Client: The target is an ACT domain-containing protein from Rhodospirillales: MQTQDRGHAPHSSTLSPRPSGSPRRKRKALPTQCFSVQALADPGTLPRVIGVFAKRGLVPSRLHAHRAPADRKDLVVDIHLADTDTEQARLIAQELRRQFCVEAVLVAEQQDVPHDR

The starting binder is a nanobody, with each chain numbered sequentially: EVQLQASGGGLVQAGGSLRLSCAASRSISNIYSQGWYRQAPGKQRELVASILDTGVRFYPDSVKGRFAISRDNAENTVYLQMNSLKPEDTAVYYCNTYTGDGEDFWGQGTQVTVSS

The predicted pose of the binder on its target:
Amino acid sequence: MQTQDRGHAPHSSTLSPRPSGSPRRKRKALPTQCFSVQALADPGTLPRVIGVFAKRGLVPSRLHAHRAPADRKDLVVDIHLADTDTEQARLIAQELRRQFCVEAVLVAEQQDVPHDR
Amino acid sequence: EVQLQASGGGLVQAGGSLRLSCAASRSISNIYSQGWYRQAPGKQRELVASILDTGVRFYPDSVKGRFAISRDNAENTVYLQMNSLKPEDTAVYYCNTYTGDGEDFWGQGTQVTVSS
């Protein structure tokens, strides 16, 4: 669920783009950051994990939770977060790891087709 | 009934490579994730690689850069390429397929032994 153009996509004016400038002005597609959170299978775990994103005003592009296949004591929560750079992902992973119910956080980056709009 | 067959294990010298295969007896619909786990004597089973239906791959730091998971959907087979093997990689390696319907299939395992 995306498609929303929150106050221009994103801050860009709808008017003609400026001519080629320095490489820094060229829009880069931001990747999707993917988190695999291994946590205690406790009723409070999902709200705490999801809360990390909610407090940052972030809505995952994909969310899936299941009991760990090897050990039913754990919960695996997979979260994808579109349009997120590596540094933001690192900060989110650090906050996730600070949750007492979280045992491990694996982070991977998914490269998407560049968005030039 | 789906059966997963893990193969490709064996004895290898440290620094060597092995490629594990996990073949499903038939096509599995609605796959969410596929993965490889390992269990050494006296230790808990641990994830060493997973690949999601989206193609996203996860590795713990202990194997990142050395192991690579891949799959061949036409062959109903998942692979684990293991490079730069160390004695601490010695374990039984199990493959797993987890579906969006909550089904959980496991292979019986293949022994990997890395000698120093």

Consultant: Every structure described here, and every gain, loss or tie, is computed rather than measured.

Client: The first trial is Gly100Tyr, in the binder's CDR3, where glycine has no stable contact. Is predicted binding diminished?

Consultant: No, it is enhanced, and this variant becomes the template, the best design so far, on which trials build. Tyr100 hydrogen-bonds to target Arg62, which probably outweighs some packing lost elsewhere.

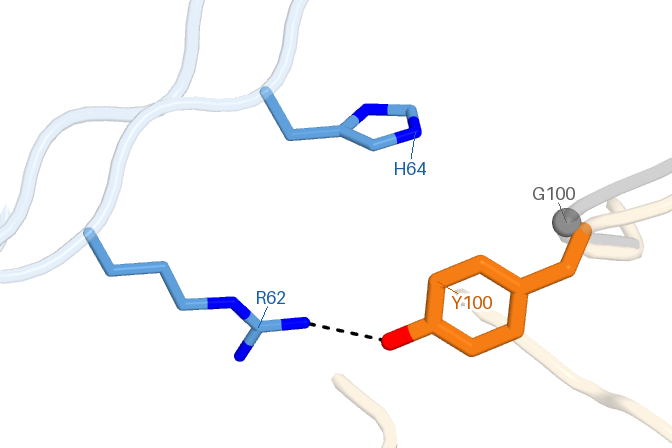
Gly100Tyr near target Arg62 and His64, with the old residue gray, the new orange and the target's residues blue. In every panel, a dashed line is a polar contact in that particular model; the discussion ignores those that don't recur across predictions.

Client: In CDR2, Phe58 lies against target Cys34, Phe35, Ser36, Leu106, Val107 and Ala108. Could Phe58Leu cost the binder some grip?

Consultant: No, the predicted grip tightens, and the template takes Leu58. It keeps those partners except Ser36, while the binder shifts and its Arg45 and Leu47 gain backbone hydrogen bonds with target Gln38. The benefit may come from that repositioning.

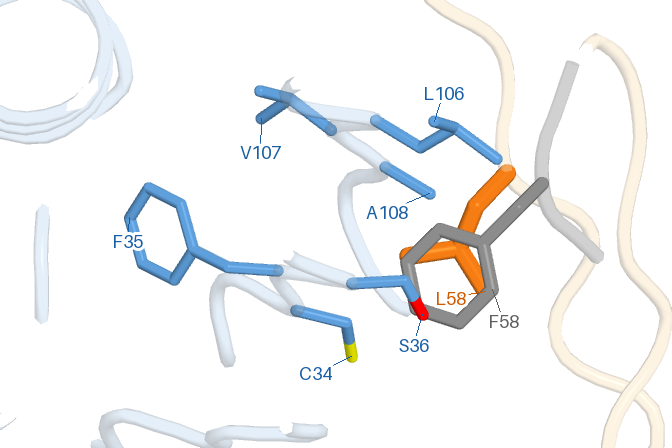
Phe58Leu beside target Cys34, Ser36, Leu106 and Ala108.

Client: Binder Ser33, in CDR1, grazes target His66, and Tyr59, in CDR2, hydrogen-bonds backbone to backbone with target Val107. Identify the impact of Ser33Arg + Tyr59His.

Consultant: Computed binding strength decreases. Arg33 reaches target Ser36, His66 and Asp78, but His59 merely brushes target Leu106. The backbone bonds to target Val107 and Gln38 disappear, a plausible cost, though neither substitution can be blamed alone.

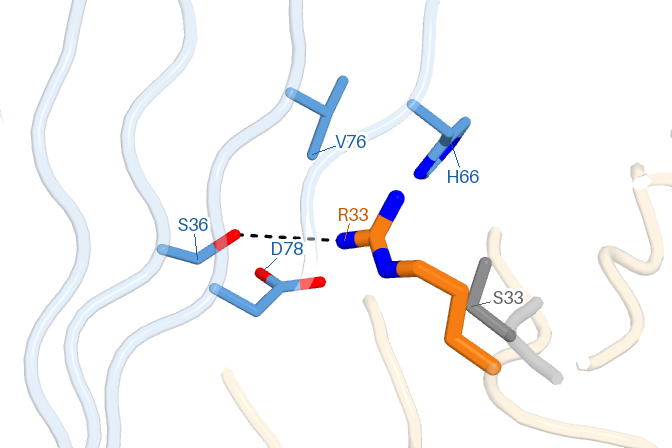
Ser33Arg near target Ser36, His66 and Asp78.

Client: Asp104, in CDR3, lightly touches target Pro69 and Ala70. Is binding diminished in the Asp104Lys variant?

Consultant: Yes, predicted binding is greatly diminished, and no reliable bound arrangement emerges. Reversing the charge may matter, but such faint contacts do not explain the drop.

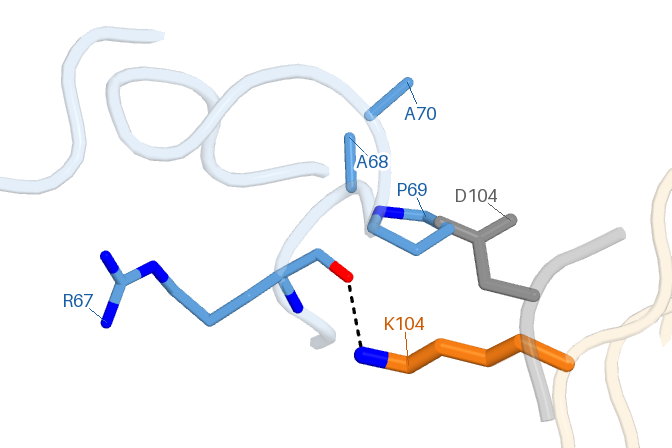
Asp104Lys near target Pro69 and Ala70.

Client: In CDR2, Ser50 skims target Leu106, and Thr54 skims target Arg62 and His80. Could Ser50Arg + Thr54Asp loosen the grip?

Consultant: No, the modelled grip tightens, and both enter the template. Arg50 forms a salt bridge with target Asp78 and a hydrogen bond with Ser36. Binder Asp54 forms a salt bridge with target Arg62 and hydrogen bonds with His80 and Gln110. The binder shifts again, giving up its bonds to target Gln38. Complementary charges probably help, but the credit belongs to the pair.

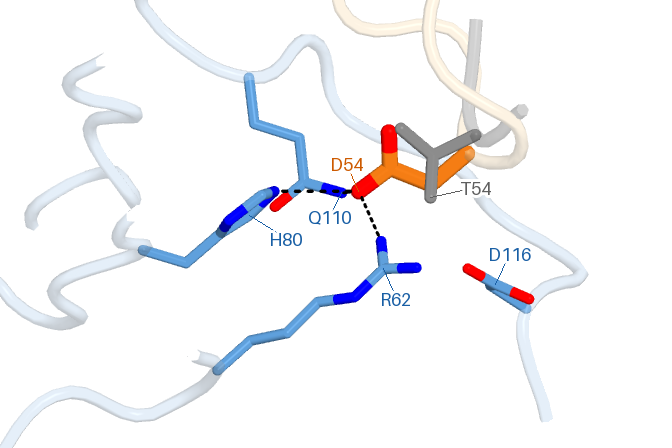
Thr54Asp near target Arg62, His80 and Gln110.

Client: Val56, in CDR2, rests on target Cys34 and Gln110. What does Val56Glu do to binding strength?

Consultant: It is predicted to fall sharply, with no trustworthy placement of the binder. A site that suits a small nonpolar side chain probably resists burying a charge.

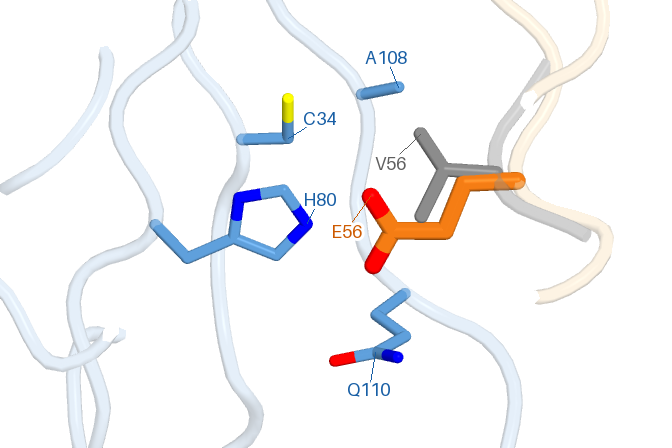
Val56Glu, laid onto the template's pose, near target Cys34 and Gln110.

Client: Tyr32, in CDR1, packs against target His64 and hydrogen-bonds to Asp78. Leu52, in CDR2, grazes target Cys34, Asp78 and His80. Is binding diminished with Tyr32Phe + Leu52Gly?

Consultant: Yes, severely in the prediction, which leaves the complex uncertain. Phenylalanine lacks the bonding hydroxyl, and glycine may loosen CDR2, so either or both could be responsible.

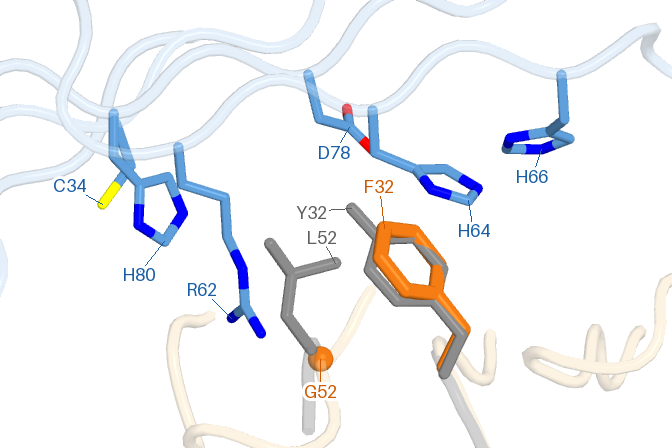
Tyr32Phe + Leu52Gly near target Cys34, His64, Asp78 and His80.

Client: Binder Leu58 now contacts target Cys34, Ser36, Leu106 and Ala108. Could Leu58Val cost some grip?

Consultant: Yes, the expected grip loosens. Valine retains only target Ser36 and Leu106 and seems too short to span the patch. Binder Asp54 also loses its bond to target Gln110.

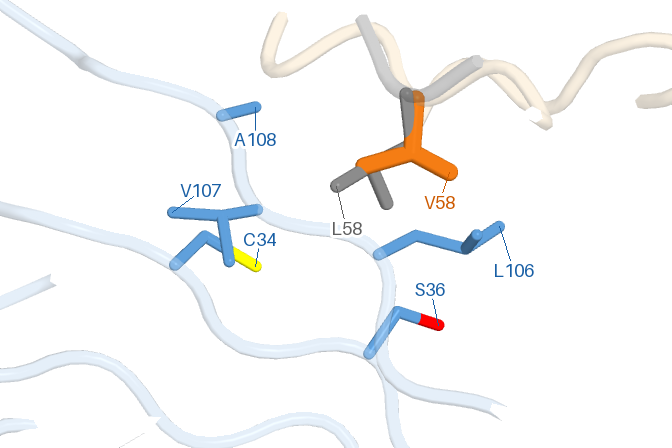
Leu58Val beside target Cys34, Ser36, Leu106 and Ala108.

Client: Arg57, in CDR2, scarcely meets target Ala108. Identify the impact of Arg57Gly.

Consultant: Predicted binding strength decreases. Glycine keeps the same marginal touch, so the contacts offer no explanation.

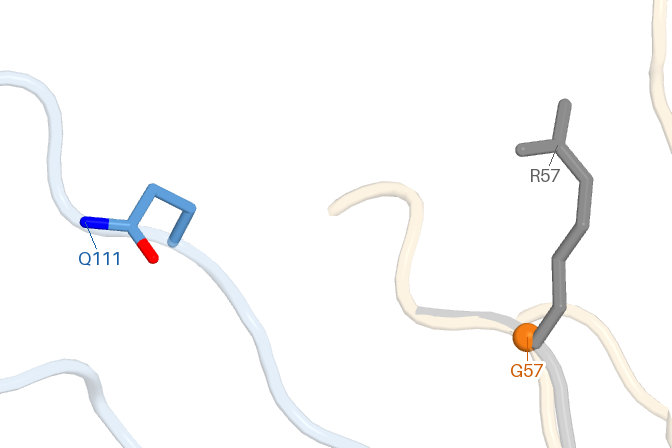
Arg57Gly with target Gln111.

Client: Asp53, in CDR2, forms a salt bridge with target Arg62. Is binding diminished in the Asp53Gln variant?

Consultant: Yes, computed binding is diminished. Gln53 finds no lasting partner, and binder Leu58 slips off target Cys34. The negative charge is probably what holds this position to the arginine.

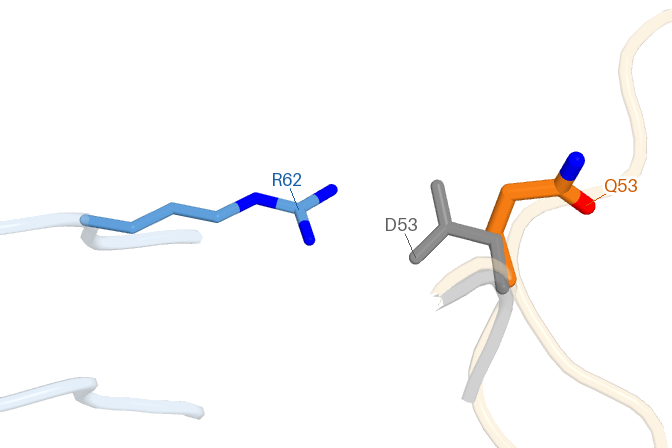
Asp53Gln near target Arg62.

Client: Binder Asp54 pairs with target Arg62 and bonds to His80 and Gln110. Could Asp54Leu weaken the grip?

Consultant: No, the predicted grip stays about as before, and the template keeps Asp54. Leucine leans on target Arg62, and that packing may offset the lost polar bonds.

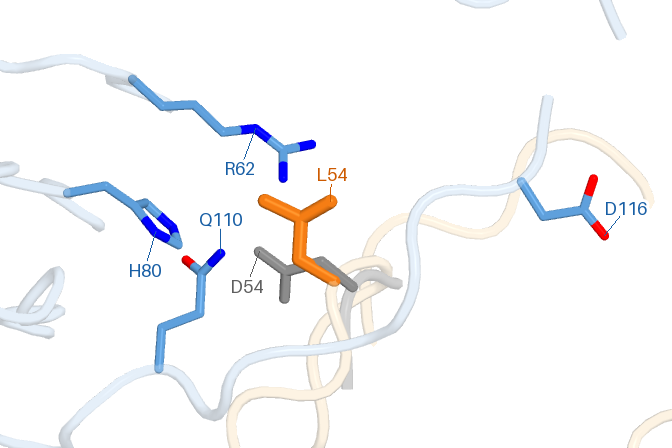
Asp54Leu near target Arg62, His80 and Gln110.

Client: Asp54Met replaces the same aspartate, with the same partners. What is its impact?

Consultant: Modelled binding strength is essentially unaffected, so Asp54 stays. Methionine lies along target Arg62, His80 and Gln110, again suggesting that packing can stand in for charge here.

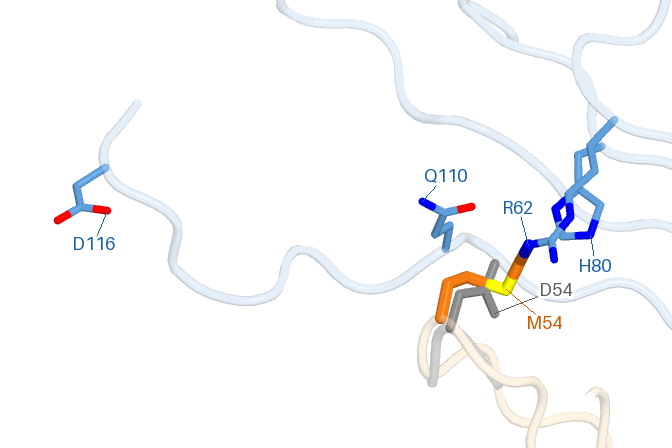
Asp54Met near target Arg62, His80 and Gln110.

Client: Tyr32Asn replaces the binder's tyrosine that meets target His64 and Asp78. Is binding diminished?

Consultant: Yes, predicted binding is far weaker, and the binder cannot be placed with confidence. Asparagine can hydrogen-bond, but probably lacks the ring's reach and packing surface.

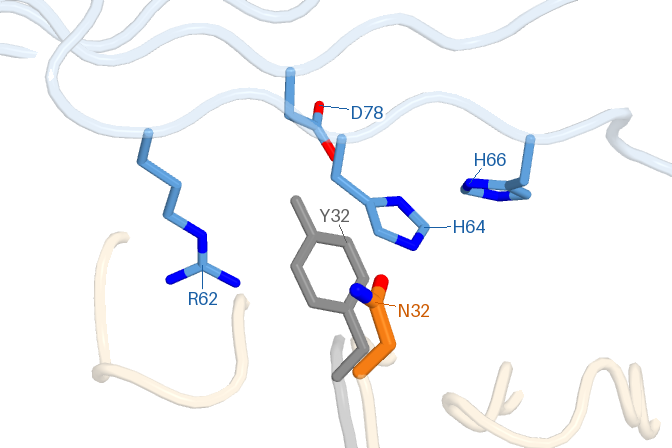
Tyr32Asn near target His64, His66 and Asp78.

Client: Binder Arg57 has only its glancing contact with target Ala108. Could Arg57Tyr cost some grip?

Consultant: Yes, the computed grip loosens. Tyrosine makes the same faint contact, while binder Leu52 gains packing on target Asp78 and binder Leu58 leaves target Cys34. Since glycine also does worse, arginine may contribute through charge or loop shape, though the contacts do not settle this.

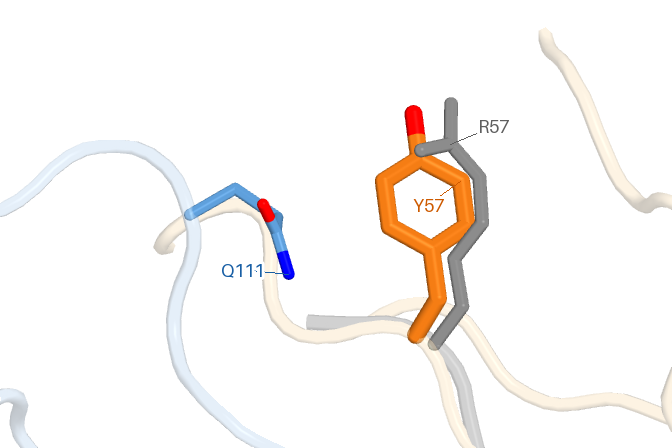
Arg57Tyr with target Gln111.

Client: Leu58Phe restores the binder's original residue where leucine touches target Cys34, Ser36, Leu106 and Ala108. Identify its impact.

Consultant: Predicted binding strength increases, and Phe58 returns to the template. The ring keeps those contacts and adds target Phe35 and Val107. Leucine is favored before Ser50Arg + Thr54Asp and phenylalanine after, so the better fit probably depends on how the binder sits.

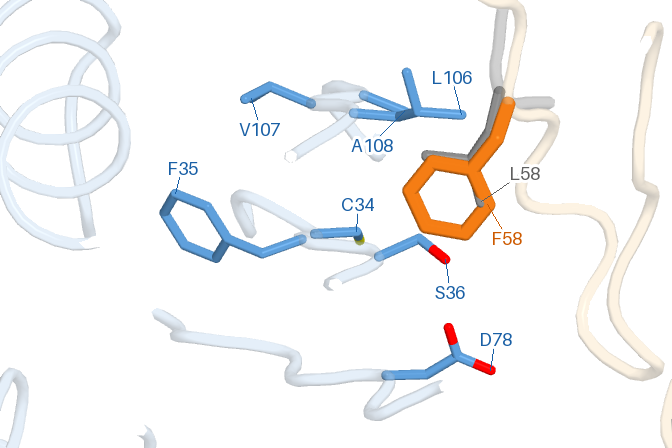
Leu58Phe beside target Cys34, Phe35, Ser36, Leu106, Val107 and Ala108.

Client: Binder Tyr32 now lies against target His64 and His66 and bonds to Asp78. Is binding diminished in the Tyr32Leu variant?

Consultant: Yes, modelled binding is diminished. Leucine keeps only target His64, and binder Asp54 loses its bond to target Gln110. Nonpolar bulk apparently replaces just part of what tyrosine provides.

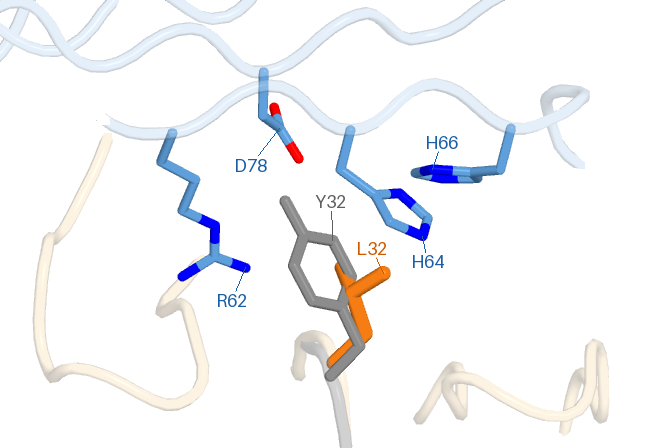
Tyr32Leu near target His64, His66 and Asp78.

Client: Which design is best overall?

Consultant: The template carrying Ser50Arg + Thr54Asp + Gly100Tyr. It has a confidently modelled interface and is predicted to bind far better than the start: EVQLQASGGGLVQAGGSLRLSCAASRSISNIYSQGWYRQAPGKQRELVARILDDGVRFYPDSVKGRFAISRDNAENTVYLQMNSLKPEDTAVYYCNTYTYDGEDFWGQGTQVTVSS

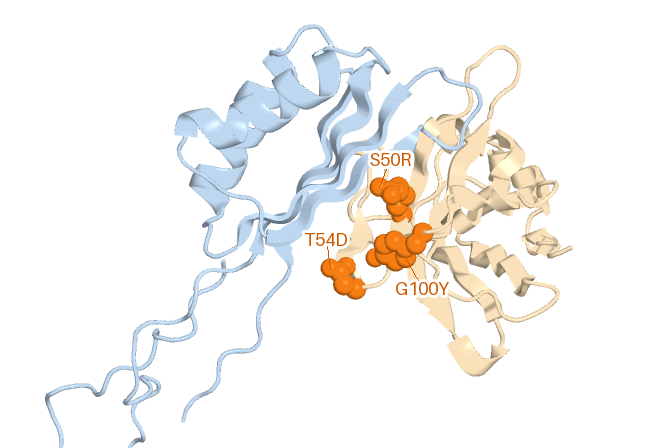
The final complex, with the target pale blue, the binder pale orange and the side chains of Ser50Arg + Thr54Asp + Gly100Tyr as orange spheres.

Client: What does this target want from a binder?

Consultant: The predictions favor matched charges and aromatic packing across its strands. Target Asp78 takes a salt bridge from binder Arg50 and a hydrogen bond from binder Tyr32, whose ring also covers target His64 and His66. Target Arg62 is met by binder Asp53, Asp54 and Tyr100. The charge appears to matter at binder position 53, whereas position 54 accepts leucine or methionine about equally well.

Around target Cys34, the predictions favor nonpolar binder Val56 and a large hydrophobic side chain at 58, with phenylalanine preferred once Arg50 and Asp54 are present. That reversal makes an earlier choice worth revisiting whenever the binder shifts.

On the binder, they disfavor replacing Tyr32 or Arg57, placing glutamate at 56 or lysine at 104, shrinking position 58 to valine, and combining Ser33Arg + Tyr59His. As Arg57 and Asp104 suggest, a residue with little target contact is not necessarily free to change.